Stepwise mutation of a minibinder against human Ly-6/neurotoxin-like protein 1

A loop tyrosine, approached by several binder helices at once, marks the site on human Ly-6/neurotoxin-like protein 1 considered here. Structures and changes in binding both come from computational prediction, and neither has been measured in the laboratory.

Target sequence: LDCHVCAYNGDNCFNPMRCPAMVAYCMTTRTYYTPTRMKVSKSCVPRCFETVYDGYSKHASTTSCCQYDLC

Starting 90-residue minibinder: SPSRLAAMLDAALDQVAPPSLVALARQAIKEGDVEVAERLLSALRRALRRMIRDVQQGGASEEEEEDVEDMKEMYEEVARDFRELRRRQG

Structure prediction before any mutation:
């Protein structure tokens, strides 16, 4: 499985990497650091879940999952 | 061997983007999985230390400095939730 891996590249995440053998998912995480500042991260992850976290802090986030190359 | 498998997992987690580590750690805490949550927090702490080191070496943009401060806040929030989980299970 190949995924894009980038910490804070927003809409422009293009960094293909081969996932380690124990890792079966590509995860996209959208994080709202402030009301006006959202960042997109992509990673290889060993497990993946689709959630919405809207904690009472300023760090609300969502996750999404896929299992095909460079998704 | 268990120690080799653990070392492979830690190496894989060190390749995960820090915001994704936060999401994974929050889920492990919600599920009550102390061992998984602890390992994820350790990886997040290592990532935060790398981020801080990179900013301290100079040349960091204002945005990069904000990213470090935001991640520090998220780490502190998750670490607090983890300590509460351990207290309830200890």
């Amino acid at each position: 499985l190949d995924c894009h891996v980038c910490a804070y590249n927003g809409d422009n995440c293009f960094n293909p990497m081969r996932c380690p053998a124990m890792v079966a998912y590509c995860m996209t995480t959208r994080t709202y650091y402030t009301p006006t500042r959202m960042k997109v991260s992509k990673s290889c992850v060993p497990r993946c879940f689709e959630t919405v976290y809207d904690g009472y802090s300023k760090h609300a986030s969502t996750t999404s999952c896929c299992q095909y190359d460079l998704c | 061997s268990p120690s080799r498998l653990a070392a492979m997992l830690d190496a894989a987690l060190d390749q995960v983007a820090p915001p994704s580590l936060v999401a994974l750690a929050r889920q492990a805490i919600k599920e009550g999985d102390v061992e998984v949550a602890e390992r994820l927090l350790s990886a997040l702490r290592r990532a935060l230390r790398r981020m801080i080191r990179d900013v301290q070496q100079g040349g960091a943009s204002e945005e990069e400095e904000e990213d470090v401060e935001d991640m520090k806040e998220m780490y502190e929030e998750v670490a607090r939730d983890f300590r509460e989980l351990r207290r309830r299970q200890g």

This tyrosine, target Tyr8, meets binder Pro19, Met51 and Asp67. The binder's first two helices and their connecting loop cover a largely nonpolar target surface including Pro20, Met22, Val45, Pro46 and Phe49, while its acidic helix 4 faces target Arg37, Lys39 and Lys58. Each step mutates the parent sequence, meaning the best design so far.

D67V replaces a helix 4 aspartate that lies against target Tyr8 and forms salt bridges with Arg37 and Lys39. The variant's predicted binding parallels that of the parent sequence, which is retained. Val67 touches target Tyr8, Tyr33 and Lys39, so nonpolar contact may compensate for the lost charge pairing.

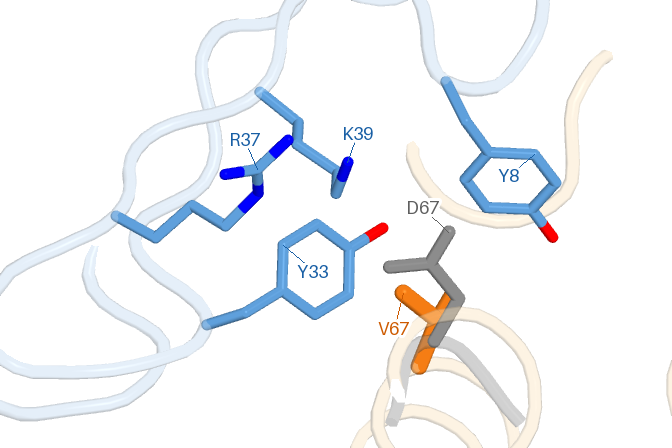
D67V with target Tyr8, Tyr33, Arg37 and Lys39, showing the old side chain in gray, the new in orange and target residues in blue. These views use one predicted model apiece and draw its polar contacts as dashes; a bond that most other predictions lack is treated as absent in the text.

V78L enlarges a helix 4 residue with no persistent target contact. In this variant, modelled recognition of the target is slightly better, and it becomes the parent sequence. Leu78 also stays off the interface. Binder Arg26 gains a hydrogen bond to target Ser61 while other contacts lapse, leaving no clear explanation.

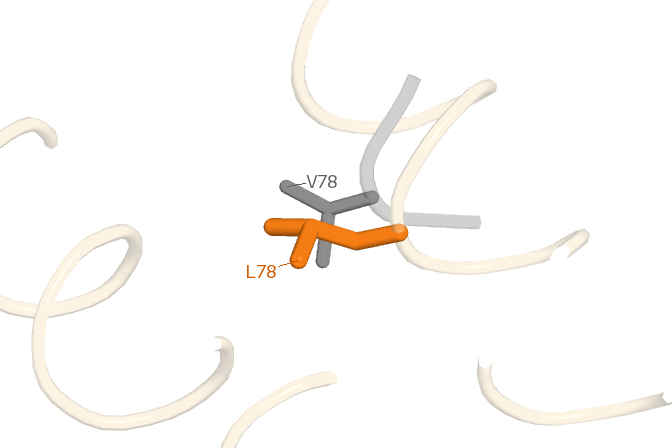
V78L, with no target residue near enough to draw.

Q27L/D70F alters helix 2 Gln27, which rests on target Phe49, and helix 4 Asp70, which rests on target Tyr33. Adding the pair is expected to make binding far weaker, and it is discarded. The prediction gives no reliable placement for the new residues, so contacts cannot explain the loss or assign it to either mutation.

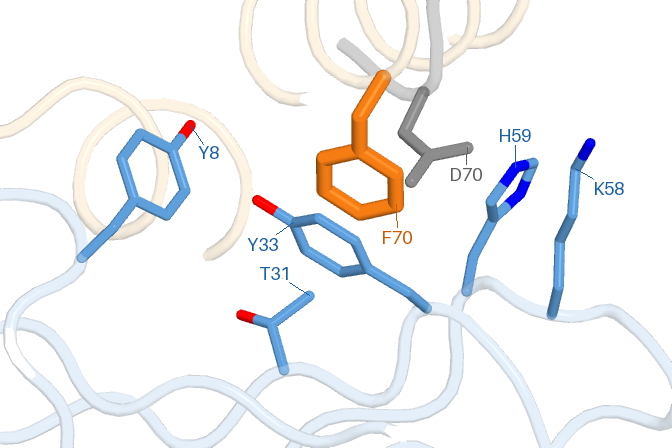
D70F with target Tyr8, Thr31, Tyr33, Lys58 and His59.

A17Q/S20A changes loop Ala17, which touches target Ala7 and hydrogen bonds through its backbone to Ser43, and helix 2 Ser20, which hydrogen bonds to target Thr29. Carrying both, the binder is predicted to bind slightly better, and both are kept. Gln17 preserves the backbone bond and reaches target Val5, Cys6 and Ser43, whereas Ala20 only grazes the surface. The longer loop side chain may outweigh the lost hydroxyl, although the two effects are not separated.

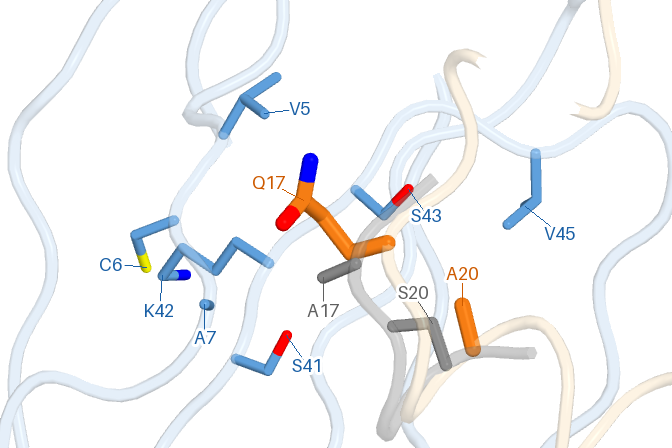
A17Q/S20A with target Val5, Cys6, Ala7, Ser43 and Val45.

P19N/Q27W replaces two helix 2 residues: Pro19, seated against target Tyr8, Thr29 and Ser41, and Gln27, against target Phe49. The variant underperforms the parent sequence in predicted binding and is dropped. Asn19 keeps target Thr29 and hydrogen bonds to Tyr33 but leaves Tyr8 and Ser41, while Trp27 covers target Phe49 and Thr51. Losing a rigid, well-seated ring near the helix start may be costly, as may the bulk of tryptophan.

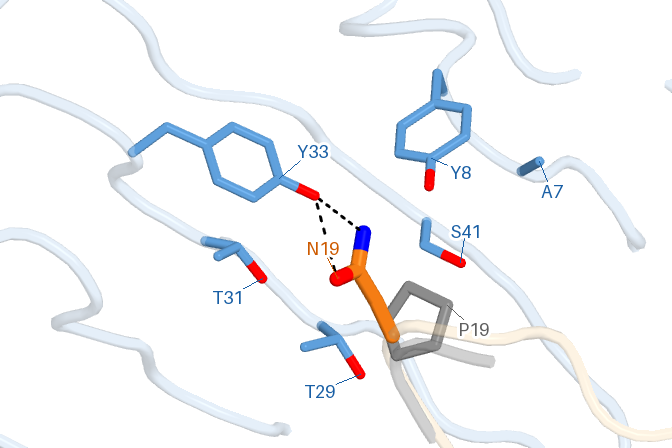
P19N with target Tyr8, Thr29, Tyr33 and Ser41.

Q15M/Q17P changes the binder loop, where Gln15 touches target Pro20 and Gln17 lies along target Val5, Cys6 and Ser43. Computed recognition is far poorer, and the parent sequence stands. Met15 still meets target Pro20 and Pro17 touches target Val5, Ala7 and Ser43, but the backbone hydrogen bond to Ser43 disappears. Proline lacks an amide hydrogen and restricts the backbone, making it the likelier cause.

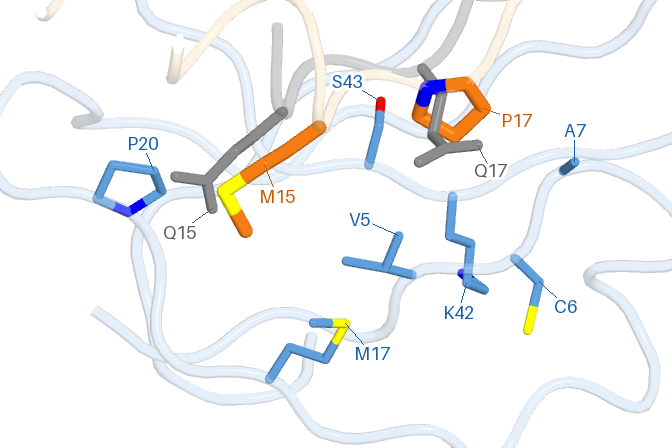
Q15M/Q17P with target Val5, Cys6, Ala7, Pro20 and Ser43.

Q15F/E76R/G90N replaces loop Gln15, which touches only target Pro20, along with helix 4 Glu76 and terminal Gly90, neither in sustained target contact. These mutations are expected to make binding slightly tighter, and all are carried forward. Phe15 spreads over target Val5, Met17, Pro20 and Cys44, while Arg76 and Asn90 remain uninvolved. An aromatic ring suits this nonpolar patch and plausibly supplies the gain, though it is not tested alone.

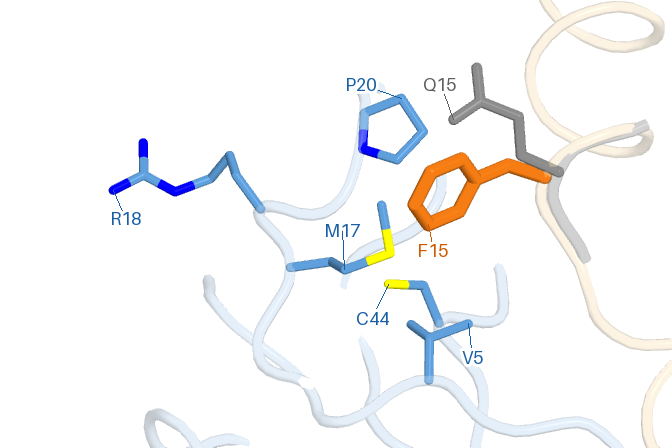
Q15F with target Val5, Met17, Arg18, Pro20 and Cys44.

M8E/V22R/M74I alters helix 1 Met8, which brushes target Met22, helix 2 Val22, which has no stable contact, and helix 4 Met74, which brushes target Tyr8. With these mutations, the binder is expected to bind like the parent sequence, and they are not adopted. Arg22 hydrogen bonds to the backbone of target His59, Glu8 remains marginal and Ile74 loses contact. The new bond may merely replace one made with water.

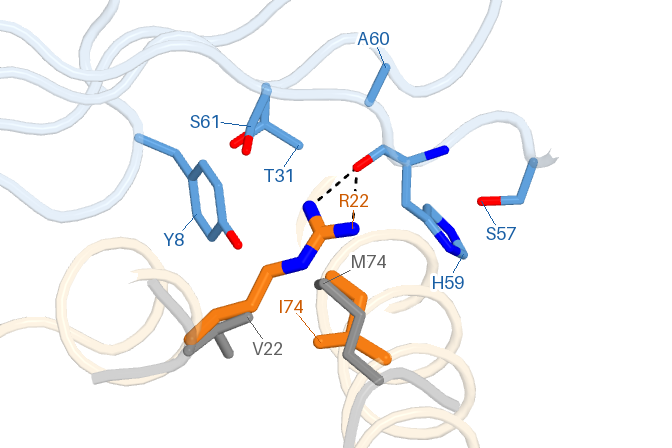
V22R/M74I with target Tyr8, Thr31, Ser57 and His59.

Q17K/E63D exchanges loop Gln17, on target Val5, Cys6 and Ser43, and shortens helix 4 Glu63, which forms a salt bridge with target Lys39. Predicted binding roughly matches that of the parent sequence, which stays in place. Lys17 keeps the backbone bond and touches target Val5, Ala7 and Ser43, while Asp63 scarcely reaches Lys39. That salt bridge seems dispensable, unless opposing effects cancel.

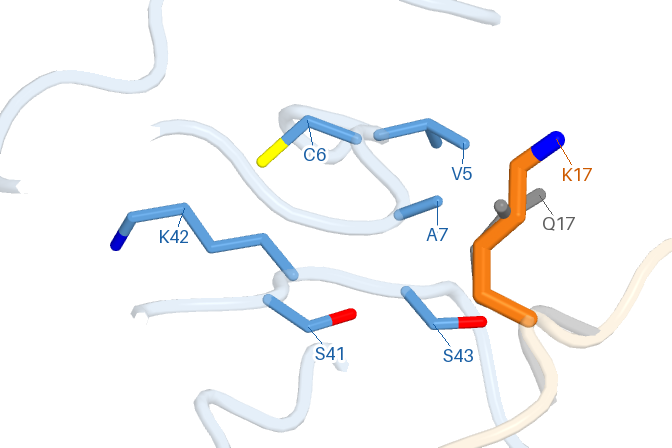
Q17K with target Val5, Cys6, Ala7 and Ser43.

F15Q/Q17A restores two starting loop residues, removing the ring from the patch around target Met17 and the glutamine from target Val5, Cys6 and Ser43. Modelled recognition is poorer, and the reversion is rejected. Gln15 reaches only target Pro20, and Ala17 retains only its backbone bond. This suggests that side-chain packing by the loop adds to what its backbone provides.

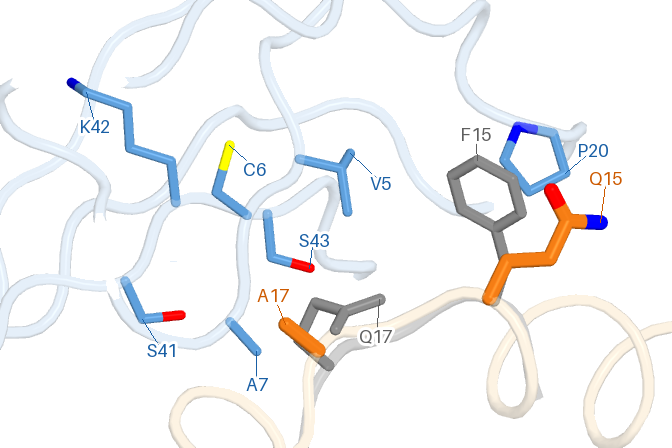
F15Q/Q17A with target Val5, Cys6, Pro20 and Ser43.

R4E/F15K/E77D changes helix 1 Arg4, which has no lasting target contact, loop Phe15, on target Val5, Met17, Pro20 and Cys44, and helix 4 Glu77, which skims target Ser57. The combination is predicted to weaken binding and is not kept. Lys15 holds only target Pro20, and neither Glu4 nor Asp77 engages the target. A charged side chain is probably a poor substitute for the ring on this nonpolar patch.

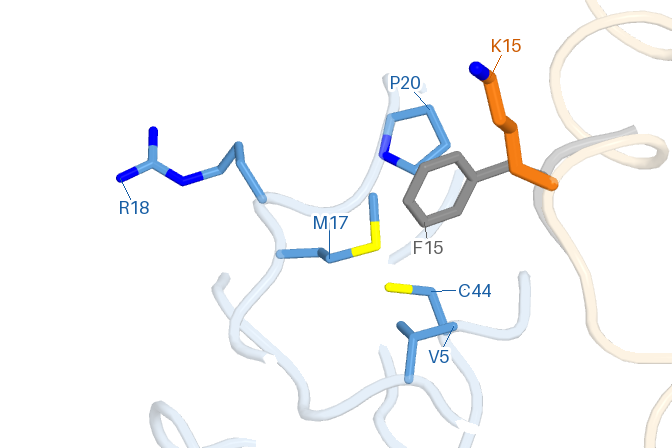
F15K with target Val5, Met17, Arg18, Pro20 and Cys44.

A12F/V16N/A20Q changes helix 1 Ala12, lightly touching target Met22 and Val23, loop Val16, on target Val45, and helix 2 Ala20, grazing target Met27, Thr29, Ser43 and Val45. Carrying all three, the binder is predicted to bind far worse than the parent sequence, and they are discarded. Phe12 packs broadly around target Pro20 and Val45, Asn16 hydrogen bonds to target Ser43 and Cys44, and Gln20 to target Cys6, Ser41 and Lys42. Yet binder Gln17 loses target Val5 and Cys6, suggesting that added bulk or buried polar groups unseat the loop.

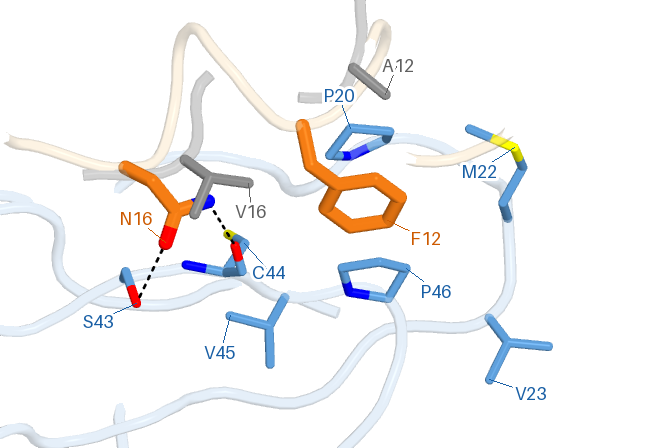
A12F/V16N with target Pro20, Met22, Ser43, Cys44 and Val45.

E77D alone shortens the helix 4 glutamate that skims target Ser57. The variant's modelled binding parallels that of the parent sequence, which is unchanged. Asp77 makes no regular contact, apparently at little cost. This strengthens the case against F15K in the earlier R4E/F15K/E77D variant, although R4E is not excluded.

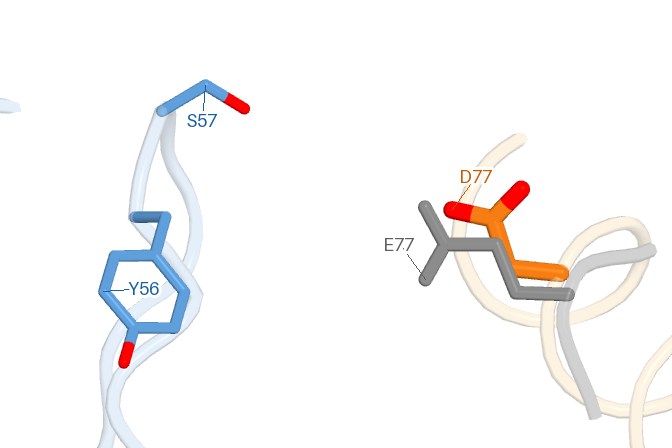
E77D with target Tyr56 and Ser57.

R26Q/E77Y replaces helix 2 Arg26, which lies on target Tyr53, and helix 4 Glu77, beside target Ser57. Computed recognition is about the same, and the parent sequence is retained. Gln26 still covers target Tyr53, and Tyr77 settles against Ser57. The contact at position 26 apparently needs no positive charge.

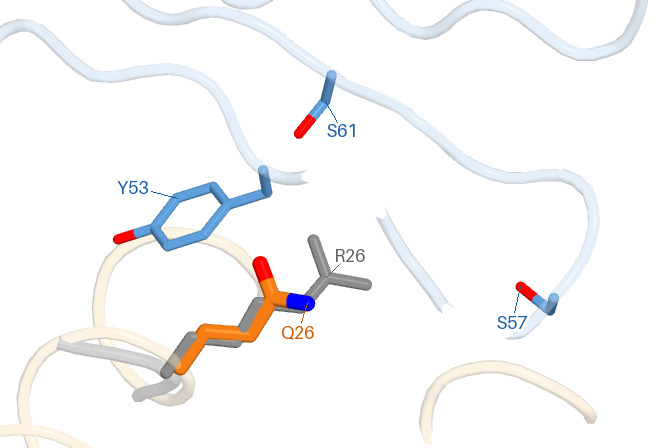
R26Q with target Tyr53, Ser57 and Ser61.

V16M/Q17K changes loop Val16, on target Val45, and Gln17, on target Val5, Cys6 and Ser43. Adding the pair is expected to tighten binding, and it is carried forward. Met16 stays on target Val45, and Lys17 lies along target Val5, Cys6 and Ala7 with its backbone bond intact. Helix 1 gains contacts with target Val23, Pro46 and Arg47. Since Q17K with E63D is neutral, methionine may be responsible, but no variant isolates it.

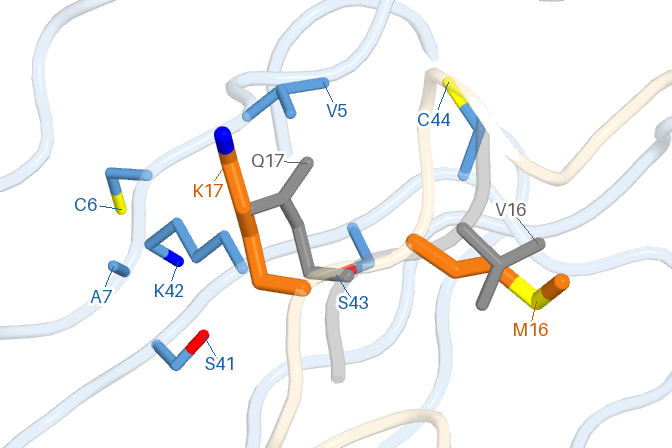
V16M/Q17K with target Val5, Cys6, Ala7, Ser43 and Cys44.

The best design overall carries Q15F/V16M/A17K/S20A/E76R/V78L/G90N. It is predicted to bind far better than the starting design, with moderate confidence in the modelled interface.

Final sequence: SPSRLAAMLDAALDFMKPPALVALARQAIKEGDVEVAERLLSALRRALRRMIRDVQQGGASEEEEEDVEDMKEMYRELARDFRELRRRQN

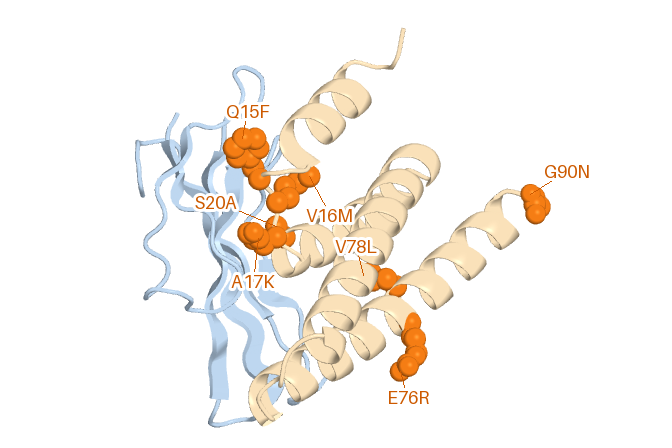
The final complex, with the target in pale blue, the binder in pale orange and side chains that differ from the start as orange spheres.

The predictions favor a binder anchored by its loop: an aromatic ring at position 15 over target Met17, Pro20 and Cys44, a nonpolar side chain at 16 on target Val45, and a long side chain at 17 along target Val5 and Cys6, with backbone hydrogen bonds to target Ser43 and Cys44. Binder Pro19 on target Tyr8, a small residue at 20 and Leu24 on target Val45 and Phe49 accompany this anchor. Helix 4 supplies acidic partners for the target's basic residues, although individual salt bridges appear replaceable. Judging from combined mutations, the predictions disfavor proline at 17, lysine or glutamine at 15, bulk at 12 and 20 together with a polar residue at 16, and the pairs P19N/Q27W and Q27L/D70F.